Side-chain substitutions in a nanobody designed against PtxB3

The target was the PtxB3 protein of Gammaproteobacteria, used as this sequence: MTYNIWCVCGCGLGSSFALEMTAKPVLEKLGIDFSLNHTTVSEVLALKPDAIITSSSFSDAIKASASPEDAEKIITIQKFTDSNEMEEKLNKFFNHK

The starting nanobody, numbered sequentially like the target, was: DVQLVESGGGLVQPGGSLRLSCAASGDTSGIFLMGWYRQAPGKQRELVATIINNGRIYYADSVKGRFTISRDNAKNTVYLQMNSLRPEDTAVYYCNALVEVSDDEFGSYWGQGTLVTVSS

All structures and binding effects were computed, and none was measured.

In the starting binder, F32Y in CDR1 was predicted to reduce binding. The substitution added a hydroxyl to the aromatic ring. Neither the parent nor the variant could be placed reliably on the target, so no contact explained the loss.

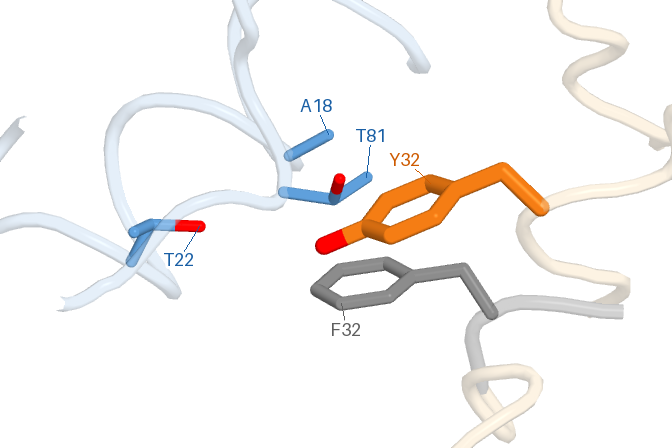
F32Y near target A18, T22 and T81, with the old side chain gray, the new one orange and target residues blue. These views use one predicted model apiece and draw its polar contacts as dashes; the description keeps to bonds found in a majority of the models.

Next to the parent, the F32H variant was predicted to bind worse. Histidine kept a flat ring in CDR1, though a smaller and more polar one. The binding geometry remained undefined, leaving the structural cause open.

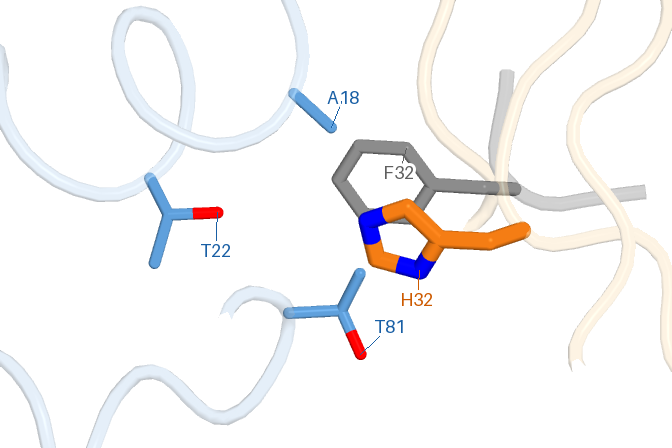
F32H with target A18, T22 and T81.

With D103S installed in CDR3, the nanobody was expected to be an inferior binder. Serine removed a negative charge and shortened the side chain, but without a dependable model of either complex, no lost partner could be identified.

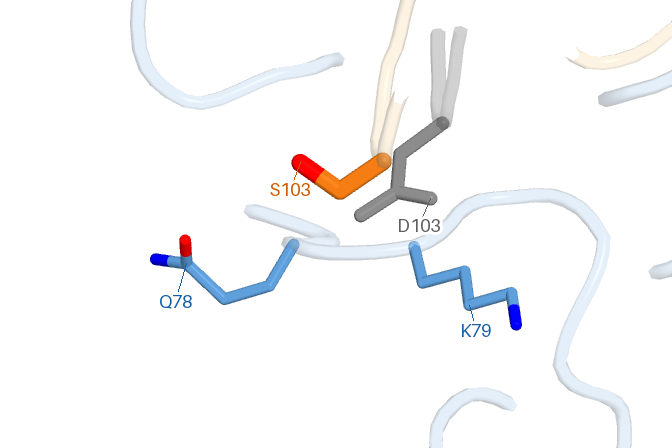
D103S with target Q78 and K79.

When D104T was made in CDR3, predicted binding was better. A credible complex emerged for the first time, in which T104 made a backbone hydrogen bond to target S15 and lay against target S55 and F80. A carboxylate is costly to withdraw from water, so neutral threonine probably sat more comfortably beside the aromatic ring. This variant became the parent.

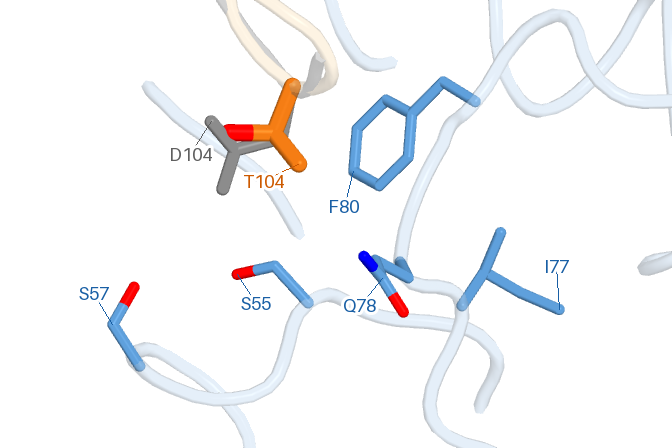
D104T with target S55, S57, I77, Q78 and F80.

For the CDR3 variant F106L, the computed result was a large loss of binding relative to the parent. F106 had rested against target S15, A18, F80 and T81, with a backbone hydrogen bond to S15. With leucine, the nanobody no longer had a defined placement, suggesting that hydrophobicity alone could not replace the flat phenyl ring.

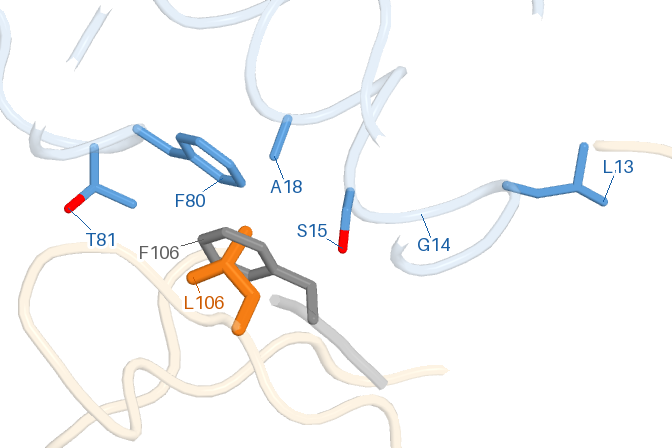
F106L with target S15, A18, F80 and T81.

In the same parent, F106W was predicted to reduce binding sharply. Tryptophan preserved aromatic character, yet no reliable complex was obtained. Its larger ring system may not have fitted the space that phenylalanine occupied between target A18 and F80.

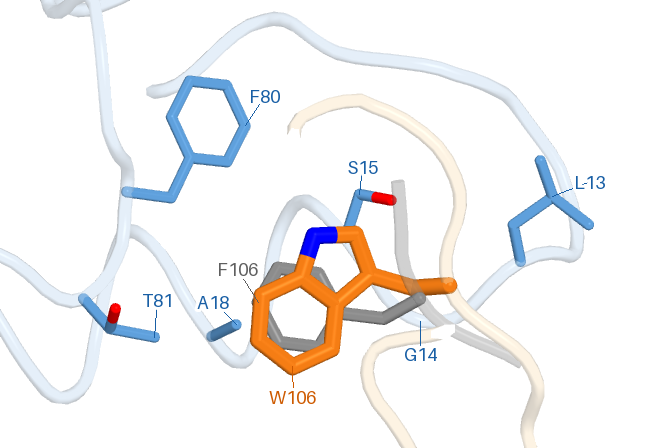
F106W overlaid on the parent's pose, with target S15, A18, F80 and T81.

Compared with the parent, a variant combining F32Y, Y58R and D103N bound worse in the prediction. F32 had touched target A18 and T81, and Y58 in CDR2 had touched target M21 and K24. D103 had lain against target K79, forming a salt bridge with it and a main-chain hydrogen bond with target F80. The variant's orientation was uncertain, and the loss could not be assigned to one substitution.

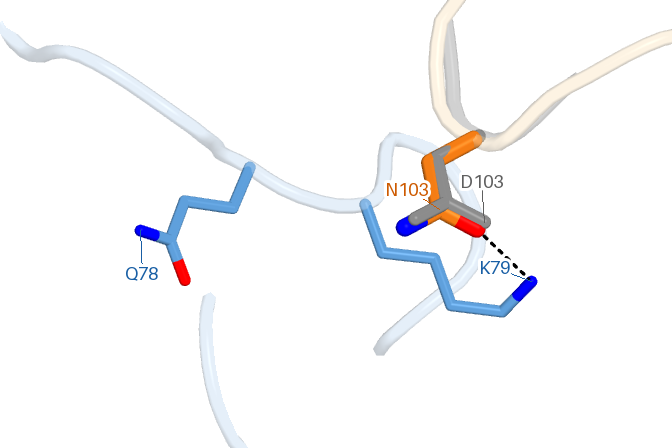
D103N with target Q78 and K79.

Carrying D103H, the nanobody was modelled as an inferior binder. Histidine retained both the packing against target K79 and the main-chain hydrogen bond with target F80, but gave up the salt bridge. Elsewhere, binder E100 lost its own salt bridge to K79, and binder I52 lost contact with target M21. The charge at position 103 therefore seemed to matter beyond the space that the residue filled.

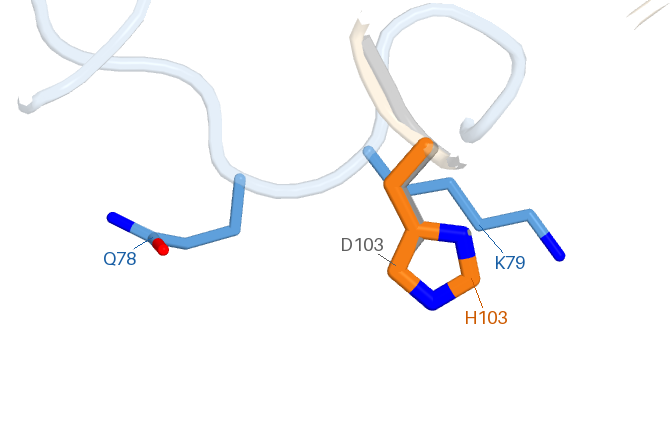
D103H with target Q78 and K79.

When F32N was introduced, expected binding was far poorer. A small polar amide replaced the ring that had covered target A18 and T81, and the complex became ill defined. Together with the tyrosine and histidine results, this suggested that the methyl groups of that patch favored a wholly nonpolar partner.

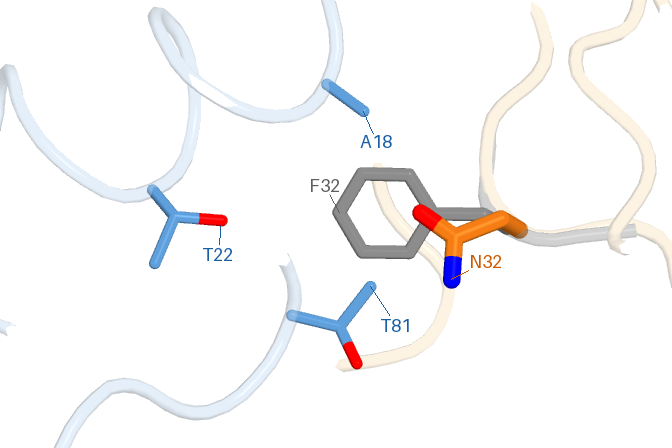
F32N overlaid on the parent's pose, with target A18, T22 and T81.

For the variant bearing I52T, T104S and F106L, the prediction was a large loss of binding. The substitutions made the CDR2 contact with target M21 more polar, removed a methyl group near target S55 and F80, and took away the ring at 106. No trustworthy arrangement remained. F106L had been very damaging alone, so little could be learned about the other two.

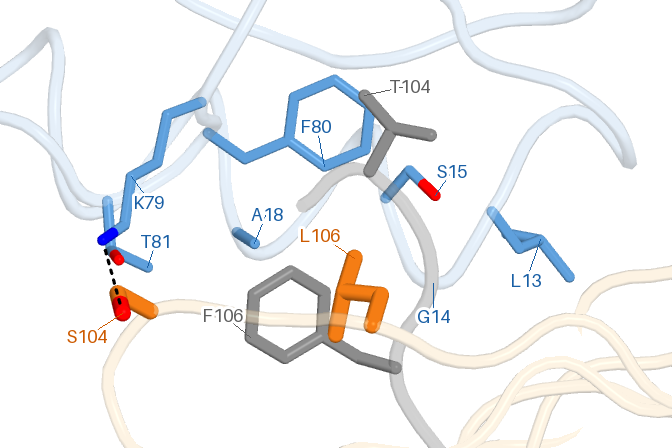
F106L and T104S with target S15, A18, K79, F80 and T81.

In CDR3 of this binder, E100D greatly reduced predicted binding. E100 had formed a salt bridge with target K79, whereas the variant could not be positioned with confidence. Aspartate has the same charge but is one methylene shorter, so reach was plausibly as important as charge.

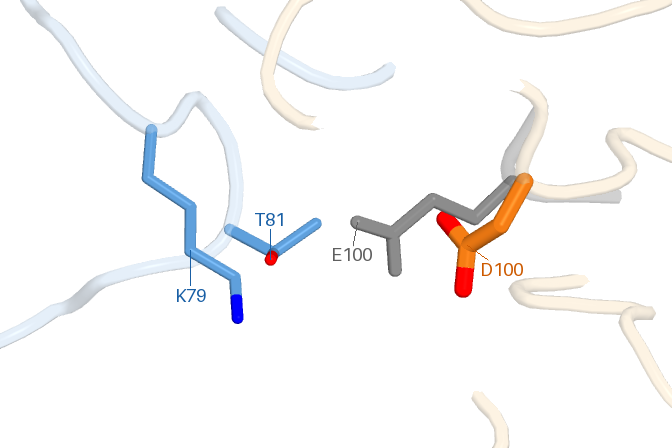
E100D with target K79 and T81.

Next to the parent, the CDR2 variant R56Y was predicted to bind better. Arginine had leaned on target P25, and tyrosine kept that contact while adding a hydrogen bond to target E28. Aromatic rings pack well against proline, and the rigid ring may have presented its hydroxyl to a carboxylate that the flexible arginine had not engaged. R56Y was carried forward with D104T.

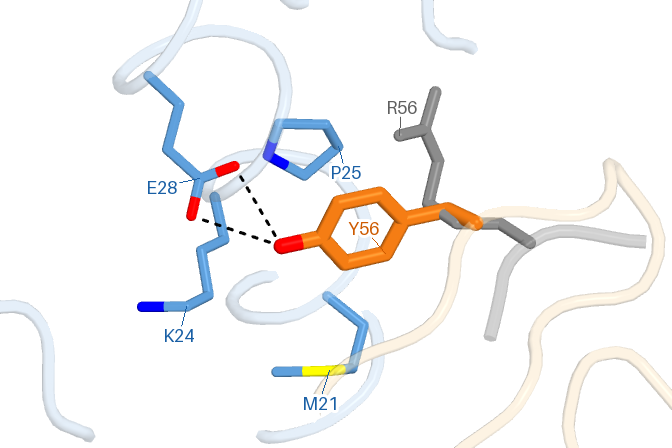
R56Y with target M21, K24, P25 and E28.

With I52V, N54T and E105R installed together, the nanobody was expected to be a superior binder. V52 preserved the contact with target M21, and T54, like the asparagine before it, only grazed target S83. In CDR3, E105 had packed against target C11, whereas R105 merely brushed C11 and S15. Binder Y56 gained packing against target K24 and E28, while binder F106 lost its backbone hydrogen bond to S15. A small resettling toward the helix bearing K24 and E28 may have accounted for the gain, but no single substitution could be credited. All three passed into the new parent.

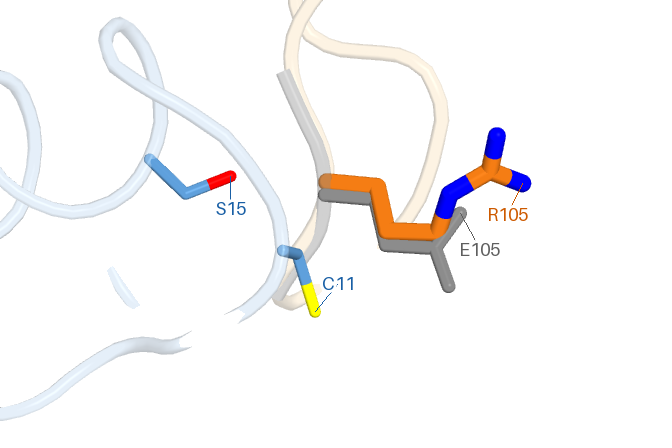
E105R with target C11 and S15.

When Y56D, D103Y and F106W were combined, computed binding was far poorer. Aspartate put a negative charge where tyrosine had bonded to target E28, Y103 could not form a salt bridge with target K79, and tryptophan at 106 had already been unfavorable alone. Any of these could have contributed, and no reliable structure was available to separate them.

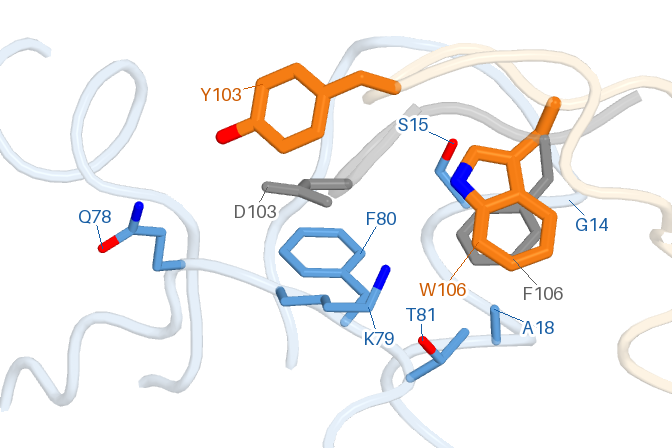
F106W and D103Y overlaid on the parent's pose, with target S15, A18, K79, F80 and T81.

For F106V, the modelled result was a large loss of binding relative to the parent. Valine touched target G14 and S15 but no longer reached A18, F80 or T81. The salt bridge from binder D103 to target K79 and the backbone hydrogen bond from binder T104 to target S15 also disappeared. The phenyl ring thus appeared to brace the neighboring part of CDR3 as well as supplying contacts of its own.

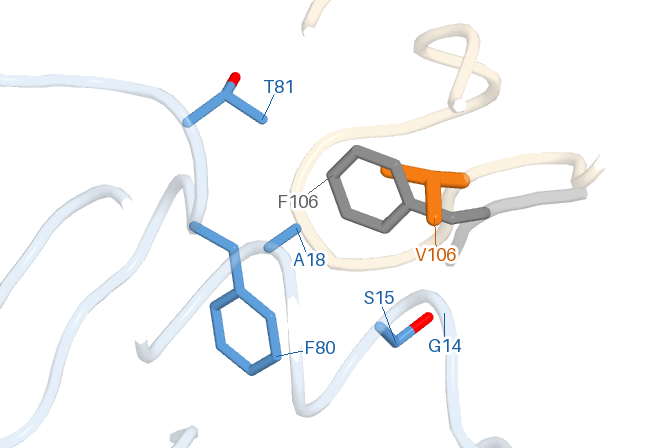
F106V with target G14, S15, A18, F80 and T81.

In this binder, the reversion R105E left predicted binding about the same. Arginine had skimmed target C11 and S15, and glutamate skimmed only S15. Tolerance of a charge reversal fitted a peripheral position and suggested that the earlier gain owed more to I52V, N54T or both. The parent kept R105.

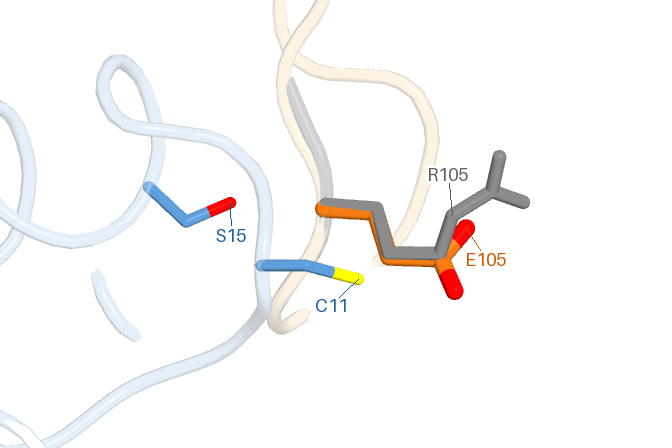
R105E with target C11 and S15.

Against the parent, the variant with F32R, Y58T and F106E was predicted to bind far worse. Charged side chains replaced both phenyl rings that had met target A18 and T81, and a short threonine replaced the tyrosine beside target K24. No convincing complex resulted. The cost of burying charge was a likely cause, although the substitutions were not tested separately.

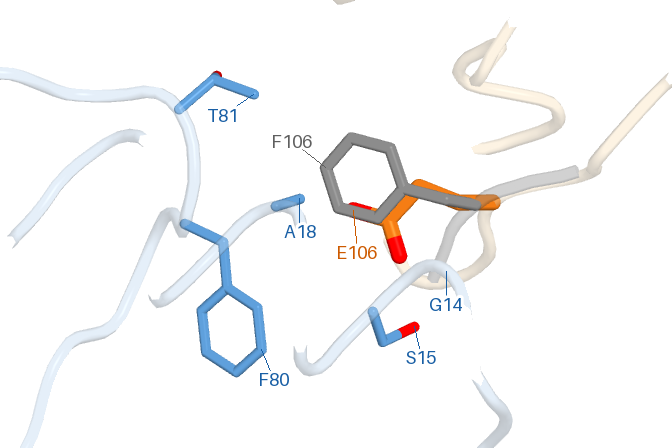
F106E overlaid on the parent's pose, with target S15, A18, F80 and T81.

With F106G in place, the nanobody was expected to be a greatly inferior binder. Glycine removed the whole side chain that had contacted target S15, A18, F80 and T81, and the binding mode became uncertain. Lost packing probably explained this, perhaps compounded by a more flexible loop.

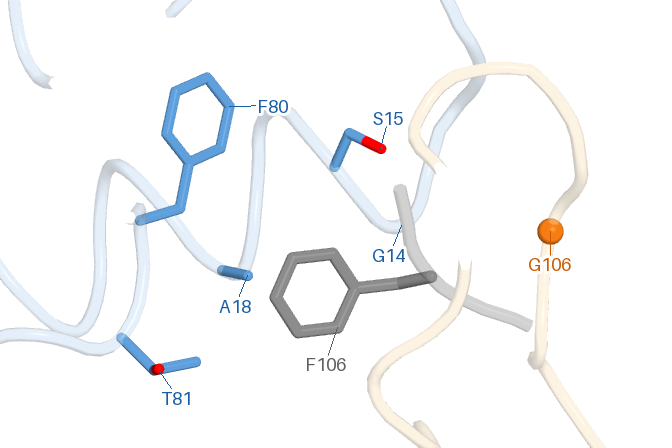
F106G overlaid on the parent's pose, with target S15, A18, F80 and T81.

When L98P, D103L and F106P were made in CDR3, predicted binding was far poorer. L98 had lain against target G14, F17 and A18, and the other substitutions removed a charged partner of target K79 and the ring beside target F80. Proline also restricts the backbone and lacks an amide hydrogen, so the loop may have been distorted. The variant had no dependable placement, and the individual effects remained unresolved.

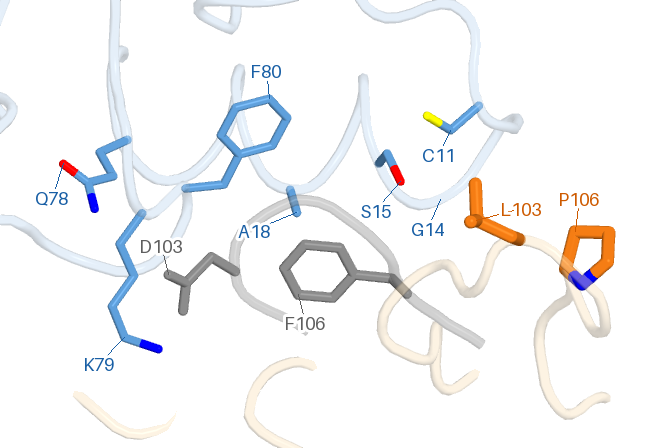
F106P and D103L overlaid on the parent's pose, with target S15, A18, K79 and F80.

The best design overall carried I52V, N54T, R56Y, D104T and E105R. It was predicted to bind far better than the starting nanobody, with moderate confidence in the modelled interface. Its sequence was: DVQLVESGGGLVQPGGSLRLSCAASGDTSGIFLMGWYRQAPGKQRELVATIVNTGYIYYADSVKGRFTISRDNAKNTVYLQMNSLRPEDTAVYYCNALVEVSDTRFGSYWGQGTLVTVSS

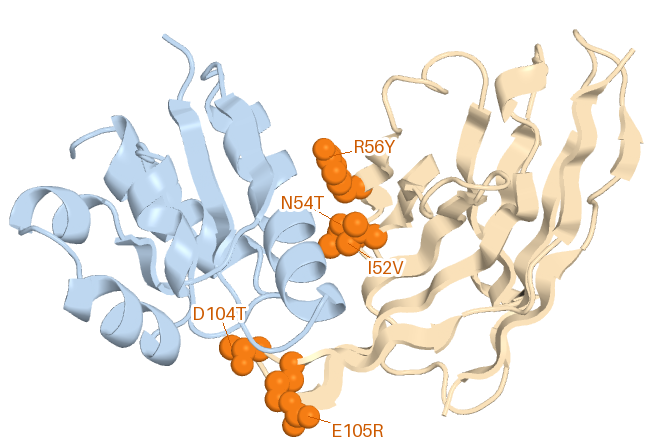
The final complex, with the target pale blue, the binder pale orange and side chains that differ from the start as orange spheres.

The predictions favored a binder that covered the nonpolar surface around target F17, A18, M21 and F80 with closely fitted side chains. Phenylalanine was preferred at binder positions 32 and 106 over every replacement tried. Binder L33, V52 and L98 extended this cover, with T50 and framework L47 also meeting target F17, although none of these was varied alone.

Around that core, the predictions favored glutamate at binder position 100 and aspartate at 103 to pair with target K79, neutral threonine at 104 beside target F80, and tyrosine at 56 against target K24, P25 and E28. Binder Y58 also contacted target K24, while position 105 accepted either charge. The changes to avoid were resizing or removing the ring at 106, adding polarity at 32, shortening the acid at 100, neutralizing the one at 103, and leaving an aspartate at 104.